# Mutating a nanobody against a YlbF family regulator

The target was a YlbF family regulator from a Lachnospiraceae bacterium, possibly a single domain of it: MSSIQKSTEDLIESVKSGAAYRRYRKCEKALKKYPGLSEKLDKLRGDIYRLYDGSNSEELLENTEELQRMYQEMHKIPEVNAYLEAETELILQVRNIYRRLVGEVGIEPPDM

The starting binder was a 125-residue nanobody: QVQLVETGGGLVQTGGSLRLSCKASGRTSDISIMGWFRQAPGKERDFVAKIYLKNGSTTYADSVKGRFTISRDNASNMVYLLMNNLKPEDTAVYYCAAIVIAMRGGIPLEFGLYWGQGTQVTVSS

Predicted starting complex, target first:
């Protein structure tokens, strides 16, 4: 096992032992009490993202009122809101680790 | 929490031109798309044109391509619809629409659709 592999495993364990990860897992578990809900949420978020970035957006644009209705219905479920907030915090933690790594190593990715 | 106000509607003869304006106010920083829809009496609301505020990309309904132009002025939070070569079938109430998508970490935390009050366009023969 390389020094980098060992350090990576230690970092992974540190993330998994942190408060953000624990809250994410708690919220994920609460969301899974609703059968099929996570799959519906994933599809909805994917459609909104394609509308946001312009890919395959013509058909989605015509259906935007239905997407908004589905979004509003999802957000009536408190477990959905809690899950999305917890997921965002964990994702931002991981992205911050990545940004610090490339900054300290001296390789800046292209601005994309 | 976005308000949209349309202006520029009116009565015009076939072949004429009008320019519609839509001013956005409120929480405008997360507006991703602005566009125009129209509704003729007894019909459903139809897509006319849209513009992505990020990159300026535009899309038009087939029935208006080559005749209508959507444009924007980000400094004034304005979107315009220039309508040339108007036909009686263009008669409708025209609605400005804004789609708010607030992303954080790739996650859509807000998604909203907002409409203006509408402005009447009447094209006479």
């Amino acid at each position: 096992m390389s020094s980098i592999q060992k350090s990576t495993e230690d970092l992974i364990e540190s993330v998994k032992s942190g408060a953000a990860y624990r809250r994410y897992r708690k919220c994920e578990k609460a969301l899974k009490k609703y059968p099929g809900l996570s799959e519906k949420l994933d599809k909805l978020r994917g459609d909104i993202y394609r509308l946001y970035d312009g890919s395959n957006s013509e058909e989605l644009l015509e259906n935007t009122e239905e997407l908004q209705r589905m979004y509003q219905e999802m957000h009536k479920i408190p477990e959905v809101n809690a899950y999305l907030e917890a997921e965002t915090e964990l994702i931002l933690q991981v992205r911050n680790i990545y940004r610090r790594l490339v900054g300290e190593v001296g390789i800046e990715p292209p601005d994309m | 929490q976005v308000q949209l106000v349309e202006t520029g509607g009116g009565l015009v003869q076939t072949g004429g031109s009008l320019r519609l304006s839509c001013k956005a106010s409120g929480r405008t920083s997360d507006i991703s798309i602005m566009g125009w829809f129209r509704q003729a009496p007894g019909k459903e609301r139809d897509f006319v044109a849209k513009i992505y505020l990020k990159n300026g990309s535009t899309t038009y309904a087939d029935s208006v391509k080559g005749r209508f132009t959507i444009s924007r002025d980000n400094a004034s939070n304005m979107v315009y619809l220039l309508m040339n070569n108007l036909k009686p079938e263009d008669t409708a109430v025209y609605y400005c629409a804004a789609i708010v998508i607030a992303m954080r970490g790739g996650i859509p935390l807000e998604f909203g659709l907002y409409w203006g009050q509408g402005t009447q366009v009447t094209v006479s023969s």

Residues are numbered sequentially along each chain, without an antibody numbering scheme. All structures and binding outcomes here were computed, and none was measured.

The site was mostly helical. The binder's CDR3 lay across target I48, Y49, L51 and Y52, ran along target T64 to Y71, and reached target T88, I91 and L92. CDR1, CDR2 and the framework added contacts around target L51, L61 and E65. Each variant was compared with the working design, the best one up to that point.

## T59S

Predicted binding was unchanged by T59S, which removed a methyl group in CDR2. Neither threonine nor serine held a steady contact with the target, so there was probably little to lose. Binder K50 gained a hydrogen bond to target N56, but the starting sequence remained the working design.

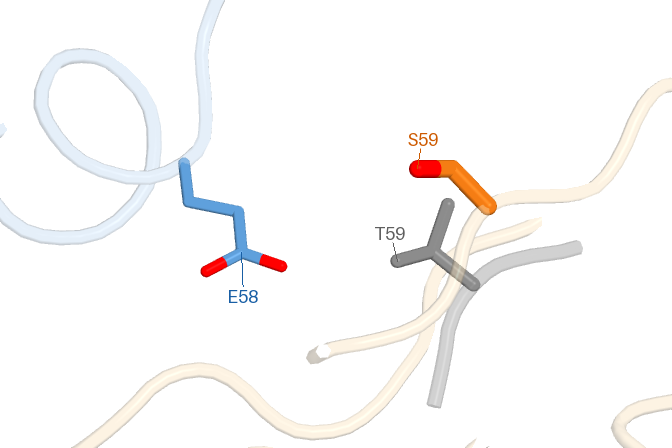
Binder T59S near target E58, with the old side chain in gray, the new one in orange and target residues in blue. These views use one predicted model apiece and draw its polar contacts as dashes; the text follows the consensus of the predictions, so the two can differ.

## M103W

M103W, in CDR3, was predicted to weaken binding and was dropped. Methionine had rested against target Y49 and Y52, and tryptophan kept both while also reaching I48. Despite other gains nearby, binder I101 lost target L51 and binder L113 lost its packing with target Q68. The rigid ring may have displaced neighbors that the flexible methionine accommodated.

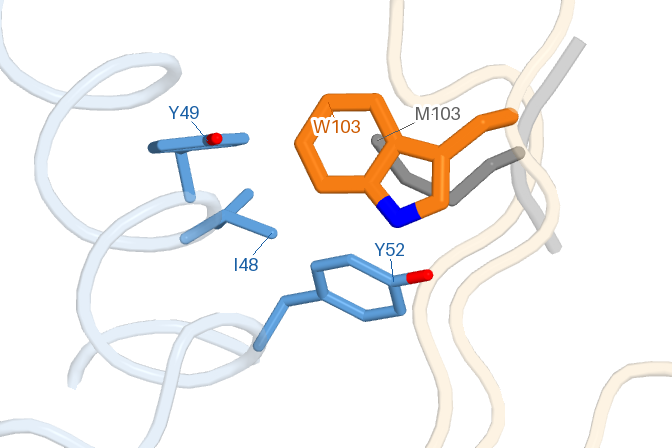
Binder M103W with target I48, Y49 and Y52.

## G112N

With G112N, in CDR3, predicted affinity increased. Glycine had only grazed target Q68, and asparagine made similarly faint contact with Q68 and Q72. The backbone hydrogen bond to target Q68 moved from binder L113 to F111, and binder Y52 gained one to the backbone of target G54. Replacing a flexible glycine may have steadied the loop, since the new side chain's contacts explained little. G112N entered the working design.

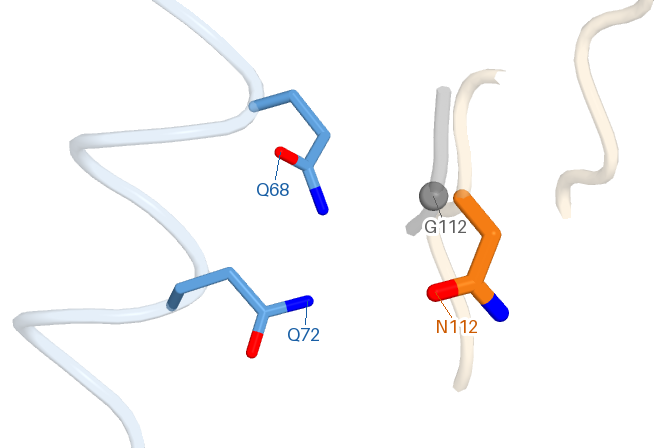
Binder G112N with target Q68 and Q72.

## N112D

N112D was predicted to be harmless, though no improvement. Aspartate brushed target Q68 and Q72 just as asparagine had, while binder Y52 lost its bond to the target G54 backbone. Tolerance of a negative charge suggested that the amide itself was not essential. Asparagine stayed.

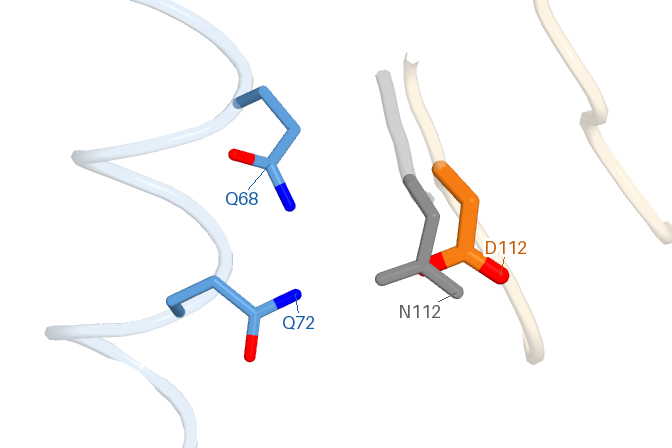
Binder N112D with target Q68 and Q72.

## N112V+L113W

The CDR3 pair N112V+L113W left predicted binding about the same and was not kept. Valine made no lasting target contact. Tryptophan lay against target E65 and Q68, as leucine had, but no longer met T64. Binder R45 lost its salt bridge to target E65, while binder F37 gained contact with that glutamate and K50 bonded to the target L61 backbone. These exchanges may have balanced out.

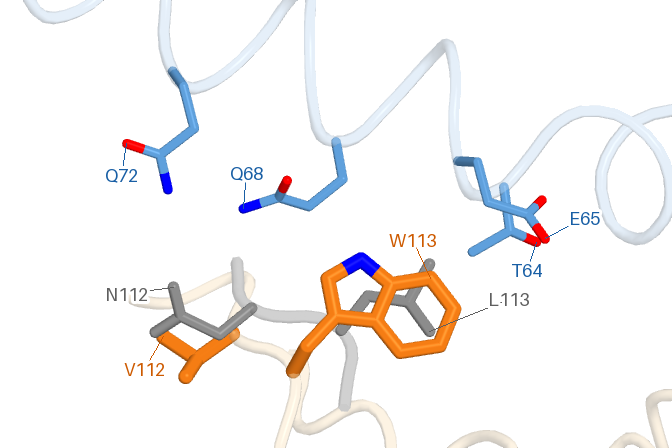
Binder N112V+L113W with target T64, E65, Q68 and Q72.

## P108V+N112D

Predicted affinity also held steady with P108V+N112D, so the working design did not change. In CDR3, proline had contacted target R45 and I48, whereas valine contacted I48 and Y71. Aspartate again only skimmed target Q68 and Q72, and binder L109 and E110 lost backbone hydrogen bonds to target Y71. Because N112D alone had been neutral, valine appeared an adequate nonpolar substitute for proline.

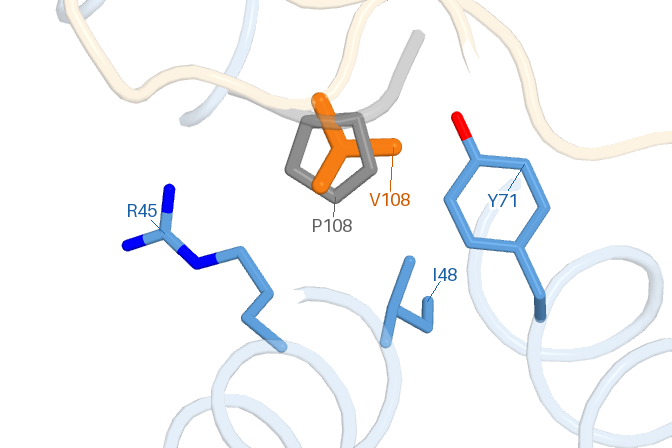
Binder P108V with target R45, I48 and Y71.

## F111N

F111N was predicted to bind far more weakly and was discarded. This CDR3 phenylalanine had sat among target I48, L51, L67, Q68 and Y71, with its backbone bonded to Q68. The variant could not be placed reliably on the target, so its contacts were unknown. A small polar amide was presumably a poor replacement for an aromatic ring in such hydrophobic surroundings.

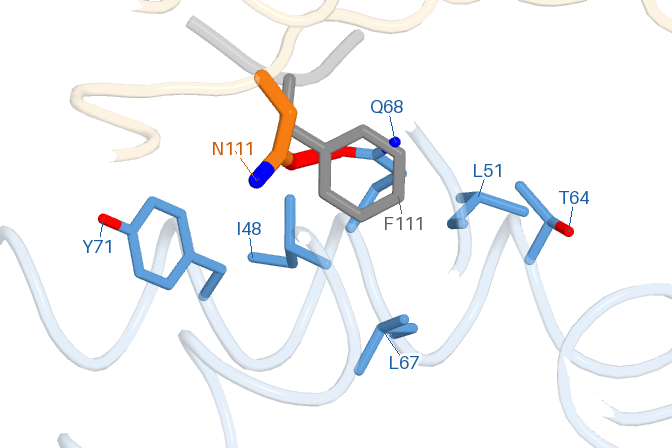
Binder F111N with target I48, L51, T64, L67, Q68 and Y71.

## R104F

R104F, in CDR3, was predicted to strengthen binding. Arginine had lain against target T88 and L92, while phenylalanine settled further along that helix, against I91, V94, R95 and Y98. The ring probably suited this largely nonpolar patch, and removing a positive charge near target R95 may also have helped. The gain came even though binder I101 lost target I48 and binder L109 and E110 lost their backbone bonds to target Y71. R104F joined G112N in the working design.

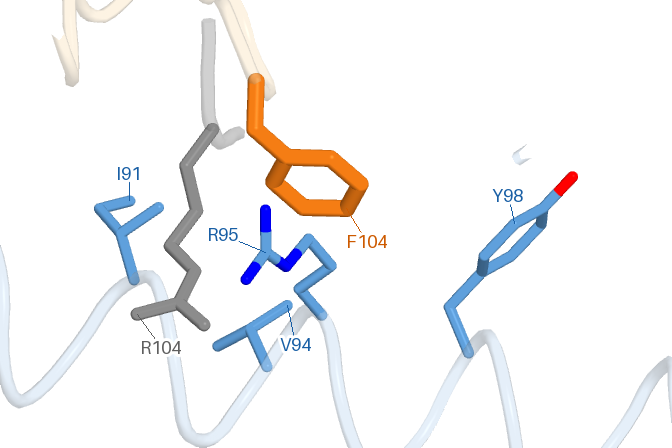
Binder R104F with target I91, V94, R95 and Y98, the old binder laid onto the new pose.

## L109Y+F111R

Predicted binding was sharply reduced by L109Y+F111R, and the pair was rejected. In CDR3, leucine had contacted target I91, and phenylalanine had occupied the patch around target I48 and L67. No trustworthy arrangement of the new complex emerged. Putting a charge in that patch was a plausible cause, but the effects of the two mutations could not be separated.

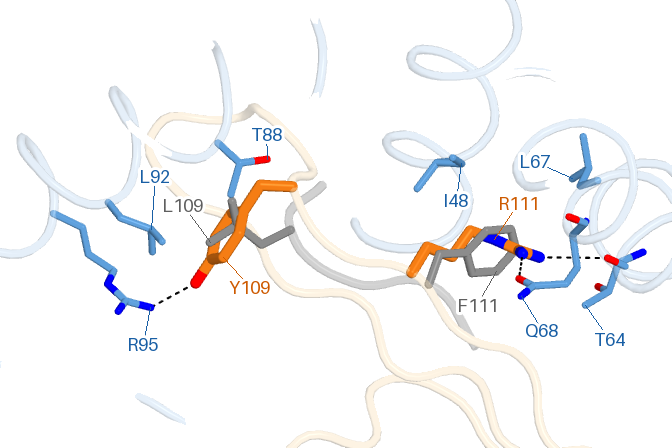
Binder L109Y+F111R with target I48, T64, L67, Q68, T88, L92 and R95.

## L113R

L113R made no appreciable difference to predicted affinity. Leucine had leaned on target T64 and E65, whereas arginine formed a salt bridge with E65 and a hydrogen bond with Q68. Meanwhile binder R45 lost its own salt bridge to target E65, so one arginine may simply have taken over from another. Leucine was retained.

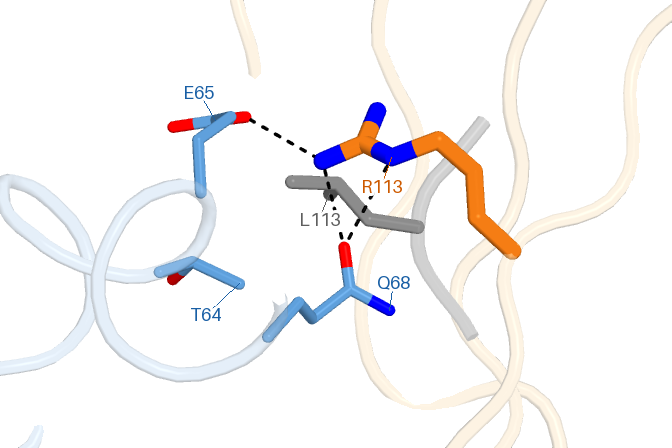
Binder L113R with target T64, E65 and Q68.

## L109D

L109D was predicted to be very harmful and was not adopted. Leucine's contact with target I91 gave way to a marginal one between aspartate and target Y71. Binder F104 also slid from target V94 and Y98 toward T88 and L92. A short, charged side chain likely could not cover the nonpolar helix face or support the neighboring ring.

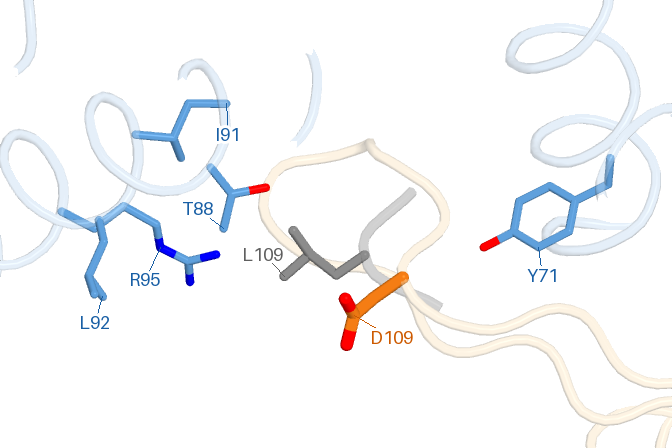
Binder L109D with target Y71, T88, I91, L92 and R95.

## I107D

With I107D, in CDR3, predicted affinity decreased steeply. Isoleucine had nestled against target E87 and I91, but aspartate left both and formed a salt bridge with target R45. Binder F104 again lost target V94 and Y98. The new ion pair evidently did not repay the lost hydrophobic packing, and the nearby target E87 may have repelled the carboxylate. Isoleucine stayed.

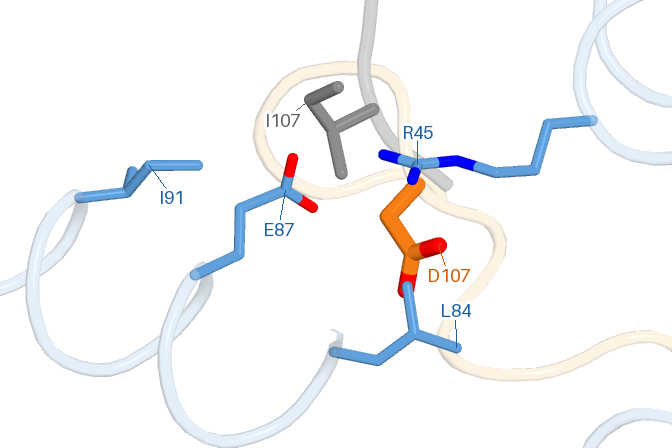
Binder I107D with target R45, L84, E87 and I91.

## Y52H+A102E

Y52H+A102E was predicted to bind more tightly. In CDR2, histidine preserved tyrosine's hydrogen bonds to target N56 and the L51 backbone. It gave up the bond to the target G54 backbone and traded packing with target L51, Y52 and G54 for L61. In CDR3, alanine had made no stable contact, whereas glutamate formed a salt bridge with target R95.

Elsewhere, binder I33 moved from target L51 to L61 and T64, and binder R45 lost its salt bridge to target E65. Both the new charge pair and the smaller ring could have helped, but neither was tested alone. Both mutations were carried into the working design.

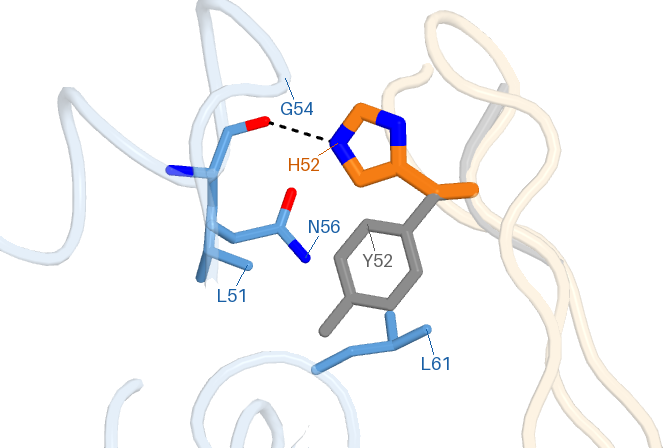
Binder Y52H with target L51, G54, N56 and L61, the old binder laid onto the new pose.

## P108S

P108S reduced predicted binding and was set aside. Proline had fitted against target R45 and I48, but serine made only glancing contact with I48 and Y71. Binder T59 gained a hydrogen bond to target E62. Since valine had been tolerated here, the loss more likely reflected missing nonpolar bulk than a strict need for proline's rigidity.

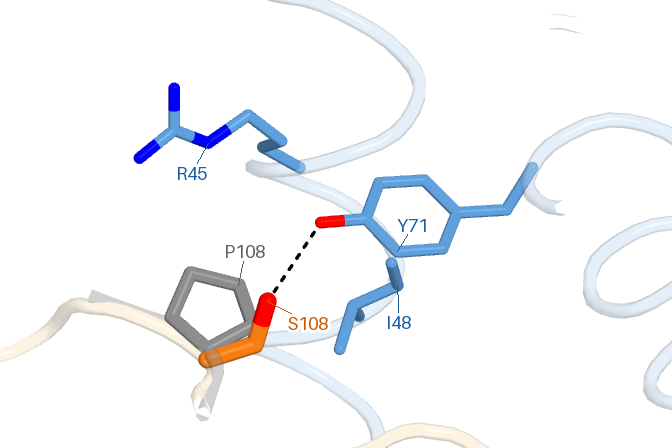
Binder P108S with target R45, I48 and Y71.

## F111K

F111K was predicted to weaken binding severely, and phenylalanine was retained. The ring had contacted target I48, L67, Q68 and Y71, while the lysine variant yielded no dependable model of the complex. Lysine's hydrocarbon stem probably could not replace a broad ring, and its charge would be costly to bury.

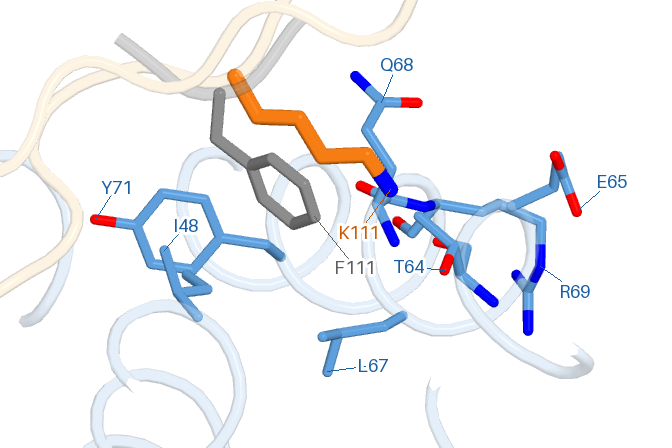
Binder F111K with target I48, T64, E65, L67, Q68, R69 and Y71, the variant laid onto the earlier design's pose.

## S57N+F111R

S57N+F111R was predicted to bind much more weakly and was not kept. In CDR2, asparagine stayed at the fringe of target N56 and L61, as serine had. Arginine contacted and hydrogen-bonded to target Q68 but lost phenylalanine's contacts with I48, L67 and Y71. Binder K50 also lost its hold on target E62 and E65. Although not isolated, F111R was the likelier cause, given the other substitutions at that position.

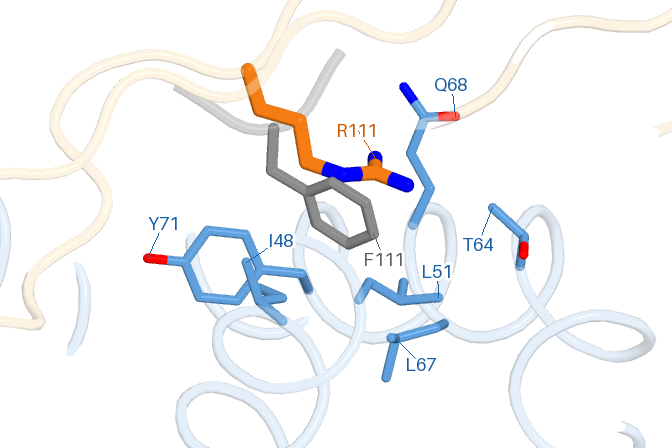
Binder F111R with target I48, L51, T64, L67, Q68 and Y71.

## The final design

The best design carried Y52H+A102E+R104F+G112N. It was predicted to bind far more tightly than the starting nanobody, and its interface was modelled with confidence.

Its sequence was: QVQLVETGGGLVQTGGSLRLSCKASGRTSDISIMGWFRQAPGKERDFVAKIHLKNGSTTYADSVKGRFTISRDNASNMVYLLMNNLKPEDTAVYYCAAIVIEMFGGIPLEFNLYWGQGTQVTVSS

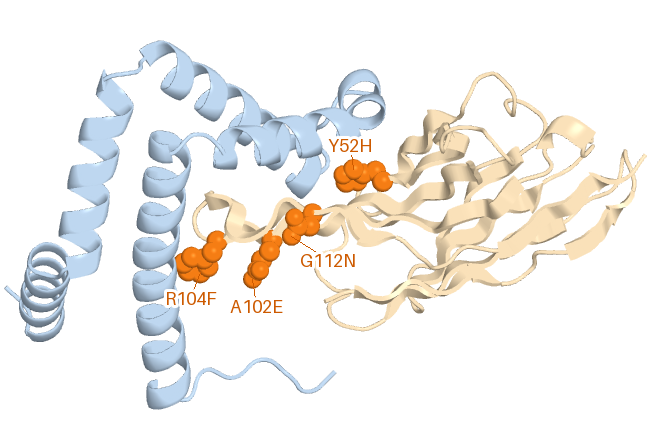
The whole final complex, with the target in pale blue, the binder in pale orange and side chains that differ from the start as orange spheres.

## What this target wants from a binder

The predictions favored a hydrophobic CDR3, with phenylalanine at binder position 111 against target I48, L67, Q68 and Y71. They also favored phenylalanine over arginine at 104, facing target I91, V94 and R95, with I107 and L109 covering the same helix. Position 108 suited a compact nonpolar residue beside target I48, and methionine did better than tryptophan at 103.

Around that core, the models preferred asparagine to glycine at binder position 112, although aspartate served about equally well. They favored H52, bonded to target L51 and N56, together with E102, paired with target R95. Positions 59 and 113 tolerated the substitutions tried.

Above all, the predictions argued against polar or charged residues at binder position 111 and aspartate at 107 or 109. New salt bridges and hydrogen bonds did not rescue predicted binding when they came at the expense of this hydrophobic core.